An antibody Fv against a Janibacter SRPBCC protein

An aspartate on a helix sat at the heart of this site, ringed by heavy-chain side chains, with two glutamates farther along. It belonged to the target, an SRPBCC domain-containing protein from Janibacter anophelis. None of these antibodies was made or assayed, so all structures and binding effects are predictions.

Target sequence: MSTIQDTIERTITVDAPLERVWGLVAEPGWWINTGTLTEHTITWDGDVAAVTDPTHGTFHIRRVEVREPEYIAWRWAAGGTEEGKQVLDTLCEFFVRPTAKGVEVRVVESGWAGFEDTPFVRDNHAANVEGWETEMAALERALVA

Starting Fv: VH: EVQLVESGGGLVQPGGSLRLSCAASGFSDVPLFMHWVRQAPGKGLEWVGWIDPDTGATDYADSVKGRFTISADTSKNTAYLQMNSLRAEDTAVYYCARGRRILLYWGQGTLVTVSS VL: DIQMTQSPSSLSASVGDRVTITCRASQDISSFLAWYQQKPGKAPKLLIYSVDYLWSGVPSRFSGSGSGTDFTLTISSLQPEDFATYYCQQLFDYPLTFGQGTKVEIK

Here is the predicted structure of the unmutated complex.
Amino acid sequence: MSTIQDTIERTITVDAPLERVWGLVAEPGWWINTGTLTEHTITWDGDVAAVTDPTHGTFHIRRVEVREPEYIAWRWAAGGTEEGKQVLDTLCEFFVRPTAKGVEVRVVESGWAGFEDTPFVRDNHAANVEGWETEMAALERALVA
Amino acid sequence: EVQLVESGGGLVQPGGSLRLSCAASGFSDVPLFMHWVRQAPGKGLEWVGWIDPDTGATDYADSVKGRFTISADTSKNTAYLQMNSLRAEDTAVYYCARGRRILLYWGQGTLVTVSS
Amino acid sequence: DIQMTQSPSSLSASVGDRVTITCRASQDISSFLAWYQQKPGKAPKLLIYSVDYLWSGVPSRFSGSGSGTDFTLTISSLQPEDFATYYCQQLFDYPLTFGQGTKVEIK
Repeated sequence: MSTIQDTIERTITVDAPLERVWGLVAEPGWWINTGTLTEHTITWDGDVAAVTDPTHGTFHIRRVEVREPEYIAWRWAAGGTEEGKQVLDTLCEFFVRPTAKGVEVRVVESGWAGFEDTPFVRDNHAANVEGWETEMAALERALVA
Repeated sequence: EVQLVESGGGLVQPGGSLRLSCAASGFSDVPLFMHWVRQAPGKGLEWVGWIDPDTGATDYADSVKGRFTISADTSKNTAYLQMNSLRAEDTAVYYCARGRRILLYWGQGTLVTVSS
Repeated sequence: DIQMTQSPSSLSASVGDRVTITCRASQDISSFLAWYQQKPGKAPKLLIYSVDYLWSGVPSRFSGSGSGTDFTLTISSLQPEDFATYYCQQLFDYPLTFGQGTKVEIK
């Protein structure tokens, strides 16, 4: 029925110390930007981080699970939260492990197949596929700089 | 249903000008660019340029820089391609397309023929 | 500019055949690749984005694979409506560039 693939996945390997990689990967909403890692205003209420980006506004994202320094998971609204729009609540999982070639970071964003198949959902899925490639490249640049 | 409709194609002499329009309807609120892509008869696809209708930012292929200008009127959901100093090699079907780098939606195209 | 080279330029196939089209980038473009289908007299249509994500409404007989510089589009069992020209496109950097196309014709 749904033609939208449930998962978006991207993997990079970064030549940086594990602690530095984890520090950035574990920052709530680090991926919310326009292609370069941006300083955010972050306020916490329990497990929910209110992350404010100058361009995209404020996202309320829930930290679901942390297994430092190897795994962190968040729930967020992939298309934002505007009144009258469908909320695209997805699970973003980050896997971090050292390898012989550097520290591997893998993102898996899932839950897309559960949404009503609309132009909004299809366009956001395509945008998030592009987005993760862009943001993972930005993460690498920030870590090796 | 997302639709893109080009208009304004036709026959023009070398050195002439022509303005193409691309009317969009049924699109989502996802911020996407409007692109122009052309295809010369019997040839492949060539990206011409894009506009971000929200900011007015543009970019162009080297083959058209300085001669073509892309603009948008957000109140009409329409993008425009102003083509000046036209050359025979500009003869092509001109498509508008909507997307960021992935060209998600395409119009049916409008033919521009540059011939004396 | 990133150049995209498709192979073959054309092929003849029968309904039911498995068809494989390749695309090579002049530099590493990671997974930044899309495939389009174009029928004569019609606009291109998106088939696959970012190597292996099928666009809405695209039949499951279409699949993509590859990374880096070498990419493949596969049609597992060719249907009459699949006779068309196929283009790859890199999504990595501007200017966006396309392969020269692969025409799939009836044998």

Numbering is sequential along each chain. Binder residues are labelled heavy or light, and all others are the target's. Each mutant was compared with the reference, the best design up to that point.

1. The mutant with heavy R101Y, heavy Y105Q and light S56V, set against the reference, was a far weaker predicted binder. Heavy Arg101 in CDR-H3 had hydrogen-bonded to Glu130 through its backbone and also to Thr134. Heavy Tyr105 had rested on Asp123 and hydrogen-bonded to it, and light Ser56 had touched Arg122. The mutant had no reliable pose. Losing a positive charge near Glu130 and a ring beside Asp123 may both have hurt.

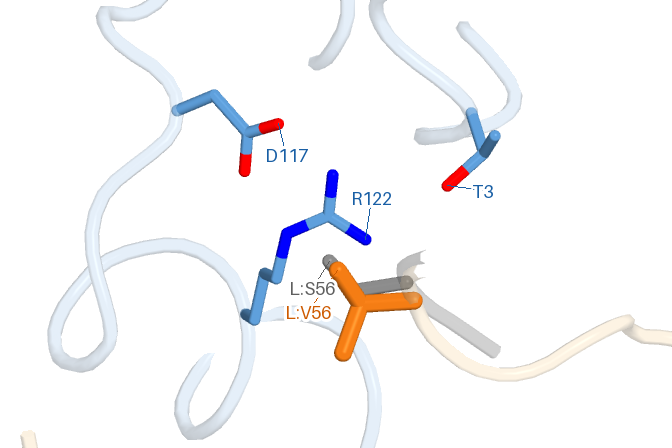
Light S56V near Thr3, Asp117 and Arg122, with the old side chain gray, the new one orange and target residues blue. The close-ups each come from a single predicted structure, whose polar contacts are dashed; the text goes by what most predictions agree on, which may be fewer bonds.

2. With heavy R101N and I102K in place, predicted binding fell sharply. Both original residues had hydrogen-bonded to Glu130 through their backbones, and heavy Ile102 had also lain against it. No dependable pose emerged. Backbone bonds rely on loop shape, so these substitutions may have disturbed the tip of CDR-H3, even though lysine seemed suited to an acidic patch.

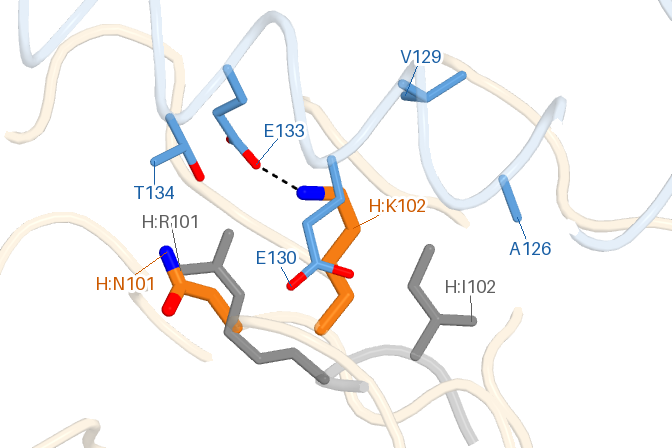
Heavy R101N and I102K near Glu130, Glu133 and Thr134.

3. The prediction for heavy R101N with light Y53R was strongly affinity-reducing. Besides shortening heavy Arg101, this pair removed the CDR-L2 tyrosine that had covered Gln5, Ile8, His125 and Val129 and hydrogen-bonded to the Glu9 backbone. The mutant could not be placed with confidence. Arginine may have fitted that partly hydrophobic patch poorly, although R101N could also have been responsible.

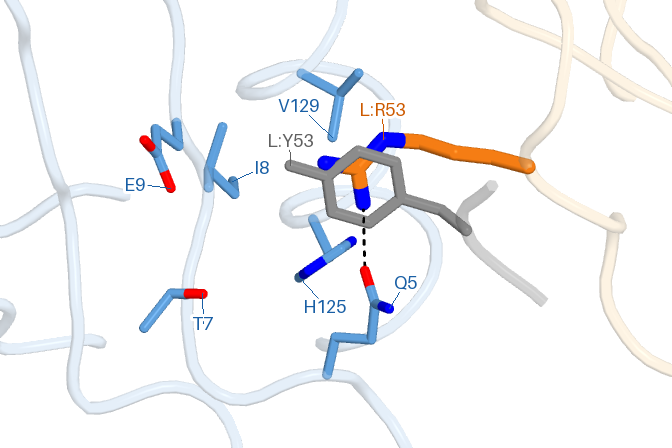
Light Y53R near Gln5, Ile8, His125 and Val129.

4. When it came to light S50W and Y53A, modelled binding got much worse. Light Ser50 had only grazed Val129, while light Tyr53 had spread over it and its neighbours. The resulting pose was too uncertain to read. Tryptophan may have crowded the helix, while alanine offered little to replace the ring.

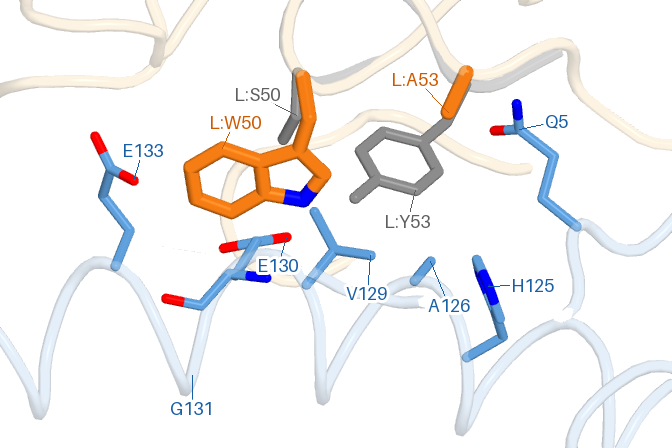
Light S50W and Y53A, laid onto the earlier design's pose, near His125, Val129 and Glu133.

5. The mutant with heavy L32F and light F32Y was a stronger predicted binder than the reference. In CDR-H1, leucine had scarcely reached Asp123, whereas phenylalanine packed against it. In CDR-L1, tyrosine kept the contact with Glu133 and added a hydrogen bond to its backbone. Light Ser56 gained a hydrogen bond to Arg122, while heavy Ser28 lost its packing on Pro119 and heavy Leu104 its packing on Asp123. A closer fit at either substituted position could have explained the gain, and both were carried forward.

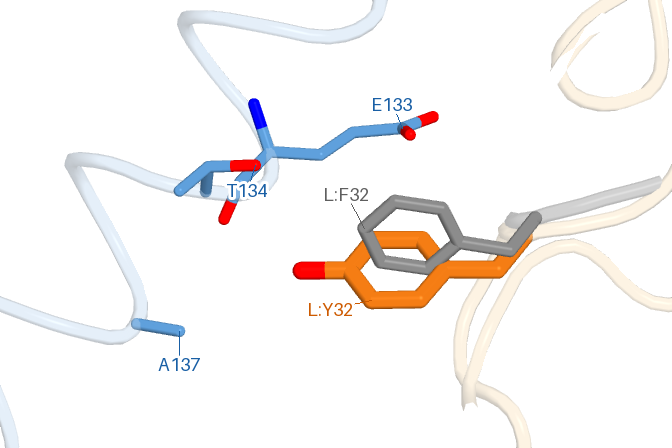
Light F32Y near Glu133, Thr134 and Ala137.

6. With heavy L104D, light S50N and light S56R in place, expected binding dropped steeply. Heavy Leu104 had rested on Ala126, and light Ser50 and Ser56 had hydrogen-bonded to Glu133 and Arg122 respectively. No trustworthy pose remained. Like charges were a plausible cause, since the mutant put an aspartate by an acidic helix and an arginine by Arg122.

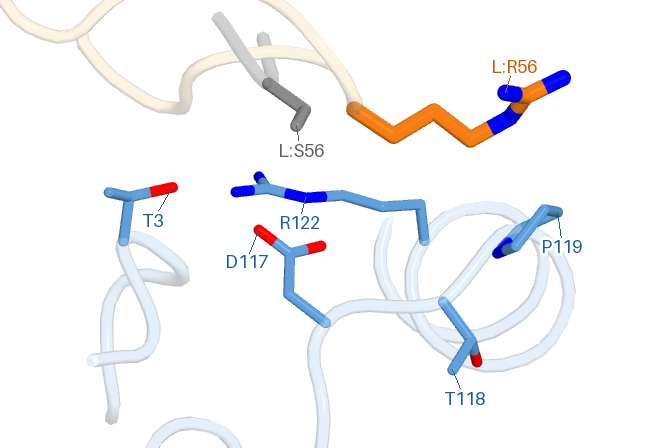
Light S56R near Asp117, Pro119 and Arg122.

7. Heavy R101K with light Y32R and Y53N was predicted to enhance affinity. Heavy Lys101 kept the backbone bond to Glu130 but lacked the packing and salt bridge arginine had made there, as well as its bond to Thr134. Light Arg32 still leaned on Glu133, without tyrosine's hydrogen bond. Light Asn53 merely brushed Gln5 and His125, and light Ser50 lost its bond to Glu133. These thinner contacts did not explain the improvement, though they showed that the broad Tyr53 footprint was dispensable here. This mutant became the reference.

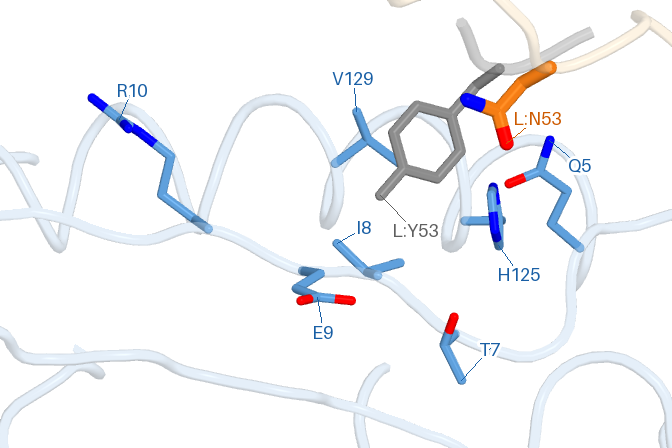
Light Y53N near Gln5, Ile8, His125 and Val129.

8. As for light R32Q and S56G, predicted binding got better. Glutamine packed on Glu133 as arginine had, so a positive charge was apparently unnecessary there. Glycine gave up serine's hydrogen bond and packing with Arg122, keeping only a faint touch. Its flexibility may have eased the fit of CDR-L2, but the contacts offered no clear reason for the gain. Both substitutions were kept.

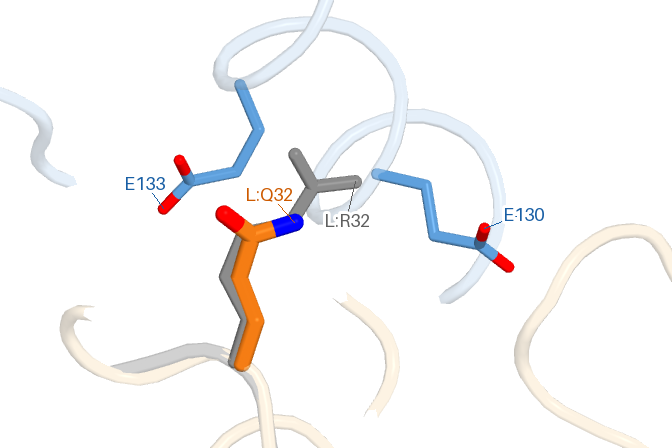
Light R32Q near Glu130 and Glu133.

9. The heavy D29E and F32L mutant, set against the reference, was expected to bind far more weakly. Heavy Asp29 had packed on Lys85 and formed a salt bridge with it, despite the like charge of nearby Glu82. Heavy Phe32 had covered Asp123 and Ala127. The mutant found no convincing pose. The longer glutamate may have misplaced its charge, and the return to leucine probably gave up packing on the helix.

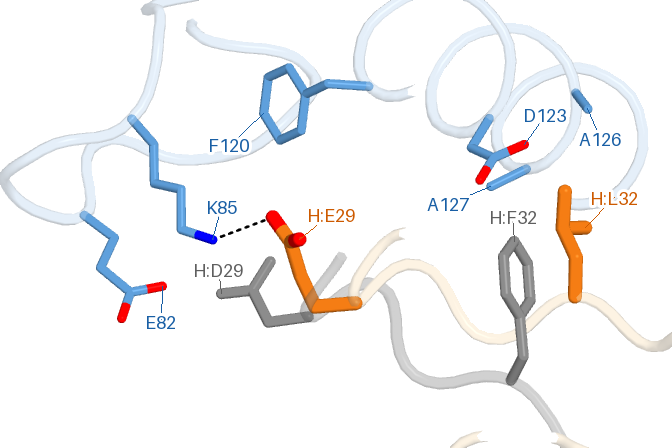
Heavy D29E and F32L near Glu82, Lys85, Asp123 and Ala127.

10. With heavy Y105F and light G56Q in place, computed binding fell a long way. Phenylalanine lacked the hydroxyl with which tyrosine could bond to Asp123, and it kept no consistent target contact. Light Gln56 skimmed Thr3, Ile4, Gln5 and His125 instead of Arg122. The pose shifted, bringing new contacts for heavy Ser28 and Val30 but costing light Tyr49 its hydrogen bond to His125 and heavy Asp29 its packing on Lys85. The hydroxyl may have been an anchor, though it was not removed alone.

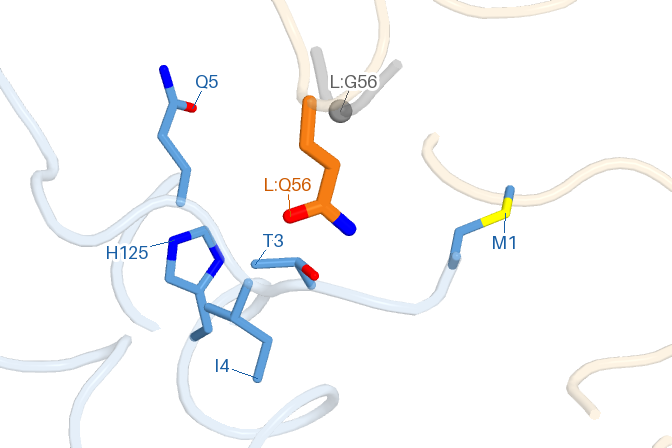
Light G56Q, with the old binder laid onto the new pose, near Thr3, Ile4, Gln5 and His125.

11. The forecast for heavy D29N with light N53W and G56R was a large loss of affinity. Heavy Asn29 traded the Lys85 salt bridge for a hydrogen bond to Glu82. Light Trp53 covered Gln5, Ile8, His125 and Val129, where asparagine had rested only on Gln5. However, light Asp52 lost its hydrogen bonds to Gln5, and light Tyr49 its packing on His125. Light Arg56 pressed against the like-charged Arg122. The broader aromatic contact apparently could not offset the lost bonds and added repulsion.

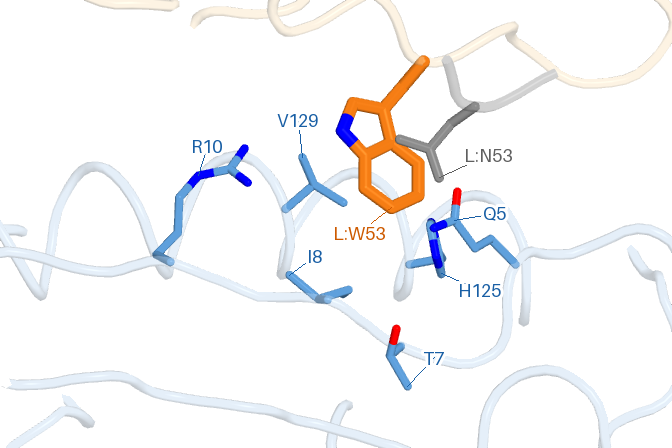
Light N53W near Gln5, Ile8, His125 and Val129.

12. When it came to heavy I102T with light S30P and Y49D, predicted binding got far worse. Heavy Thr102 kept the backbone bond to Glu130 and swapped packing for further hydrogen bonding. Light Pro30, like the serine before it, hardly touched the target. The framework residue light Tyr49 had hydrogen-bonded to His125 and covered it, Ala126 and Val129, whereas aspartate simply placed a negative charge near Glu130. The pose moved, gaining some contacts but breaking the bonds from light Asp52 to Gln5. Exchanging a well-seated ring for a repelling charge seemed the likeliest cause.

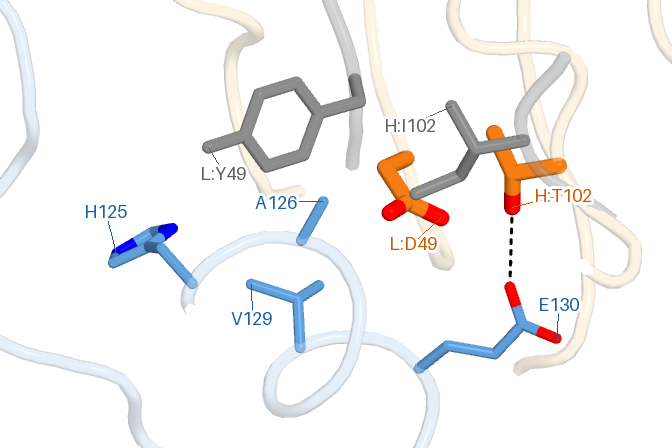
Light Y49D and heavy I102T near His125, Ala126, Val129 and Glu130.

13. The mutant with heavy F32T, heavy Y105G and light D52Q was a much weaker predicted binder than the reference. Both heavy-chain rings had packed on Asp123, and neither small replacement held a lasting contact. Light Gln52 only grazed Gln5, to which aspartate had hydrogen-bonded. Heavy Leu104 also left Ala126. New contacts, including a salt bridge from heavy Arg98 to Asp123, apparently could not replace the aromatic cover.

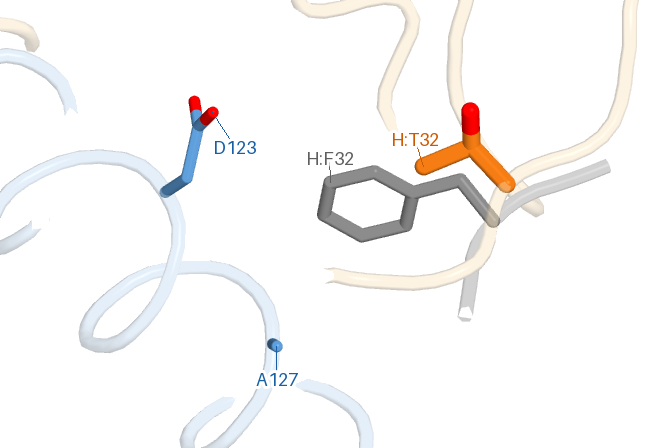
Heavy F32T near Asp123 and Ala127.

14. With heavy D29K and V30L in place, modelled binding fell markedly. Lysine lost the salt bridge to Lys85 and found no stable partner, even with Glu82 nearby. Leucine extended valine's packing on Asp123 to Asn124, but heavy Ser28 lost its hydrogen bond to Asp123 and heavy Phe32 no longer packed there. Charge reversal, extra bulk or both may have unsettled CDR-H1.

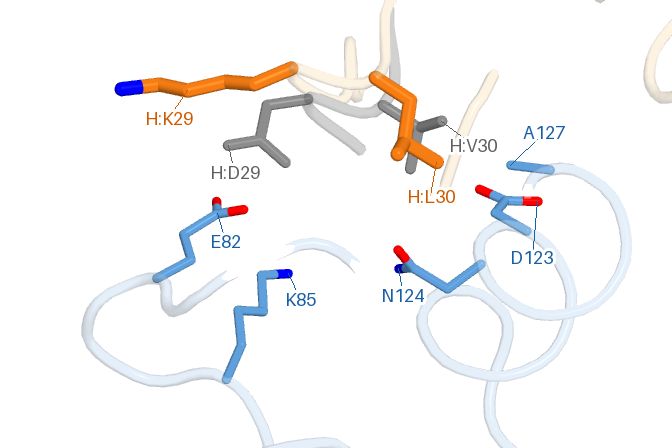
Heavy D29K and V30L near Glu82, Lys85, Asp123 and Asn124.

The best design was mutant 8, which ranked far above the start and had a confidently predicted interface. It carried heavy L32F and R101K, and light F32Q, Y53N and S56G.

Final Fv: VH: EVQLVESGGGLVQPGGSLRLSCAASGFSDVPFFMHWVRQAPGKGLEWVGWIDPDTGATDYADSVKGRFTISADTSKNTAYLQMNSLRAEDTAVYYCARGRKILLYWGQGTLVTVSS VL: DIQMTQSPSSLSASVGDRVTITCRASQDISSQLAWYQQKPGKAPKLLIYSVDNLWGGVPSRFSGSGSGTDFTLTISSLQPEDFATYYCQQLFDYPLTFGQGTKVEIK

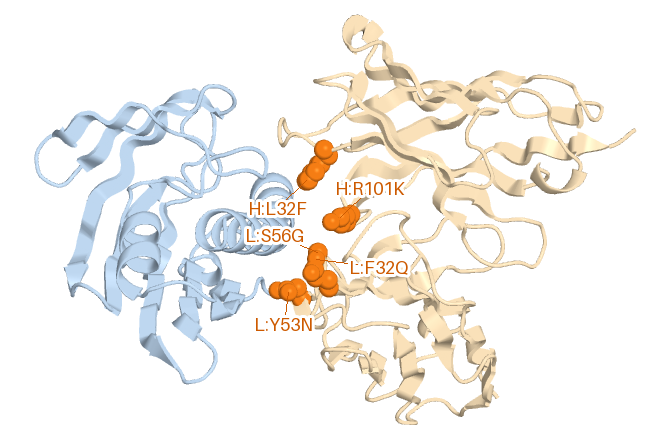
The final complex, with the target pale blue, the binder pale orange and side chains that differ from the start as orange spheres.

Every mutant combined substitutions, so single-position preferences remained inferences. Around Asp123, the predictions favored aromatic packing from heavy Phe32 and Tyr105, with hydrogen bonds from heavy Tyr105 and Ser28 and a compact heavy Val30 alongside. They favored a short acid, heavy Asp29, for Lys85, and hydrophobic heavy Leu104 on Ala126. Glu130 was held by the backbones of heavy Lys101 and Ile102, and the better designs all kept a basic residue at heavy 101.

On the light chain, the predictions favored aromatic Tyr49 over His125, Ala126 and Val129, and Trp55 stayed against Arg122 throughout the best design's lineage at start and finish. Polar Asp52 and Asn53 suited Gln5, neutral Gln32 suited Glu133, and glycine suited position 56. They argued against new acids facing the acidic helix, arginine beside Arg122, and removing the rings around Asp123, and gave no reason to add bulk merely to cover more surface.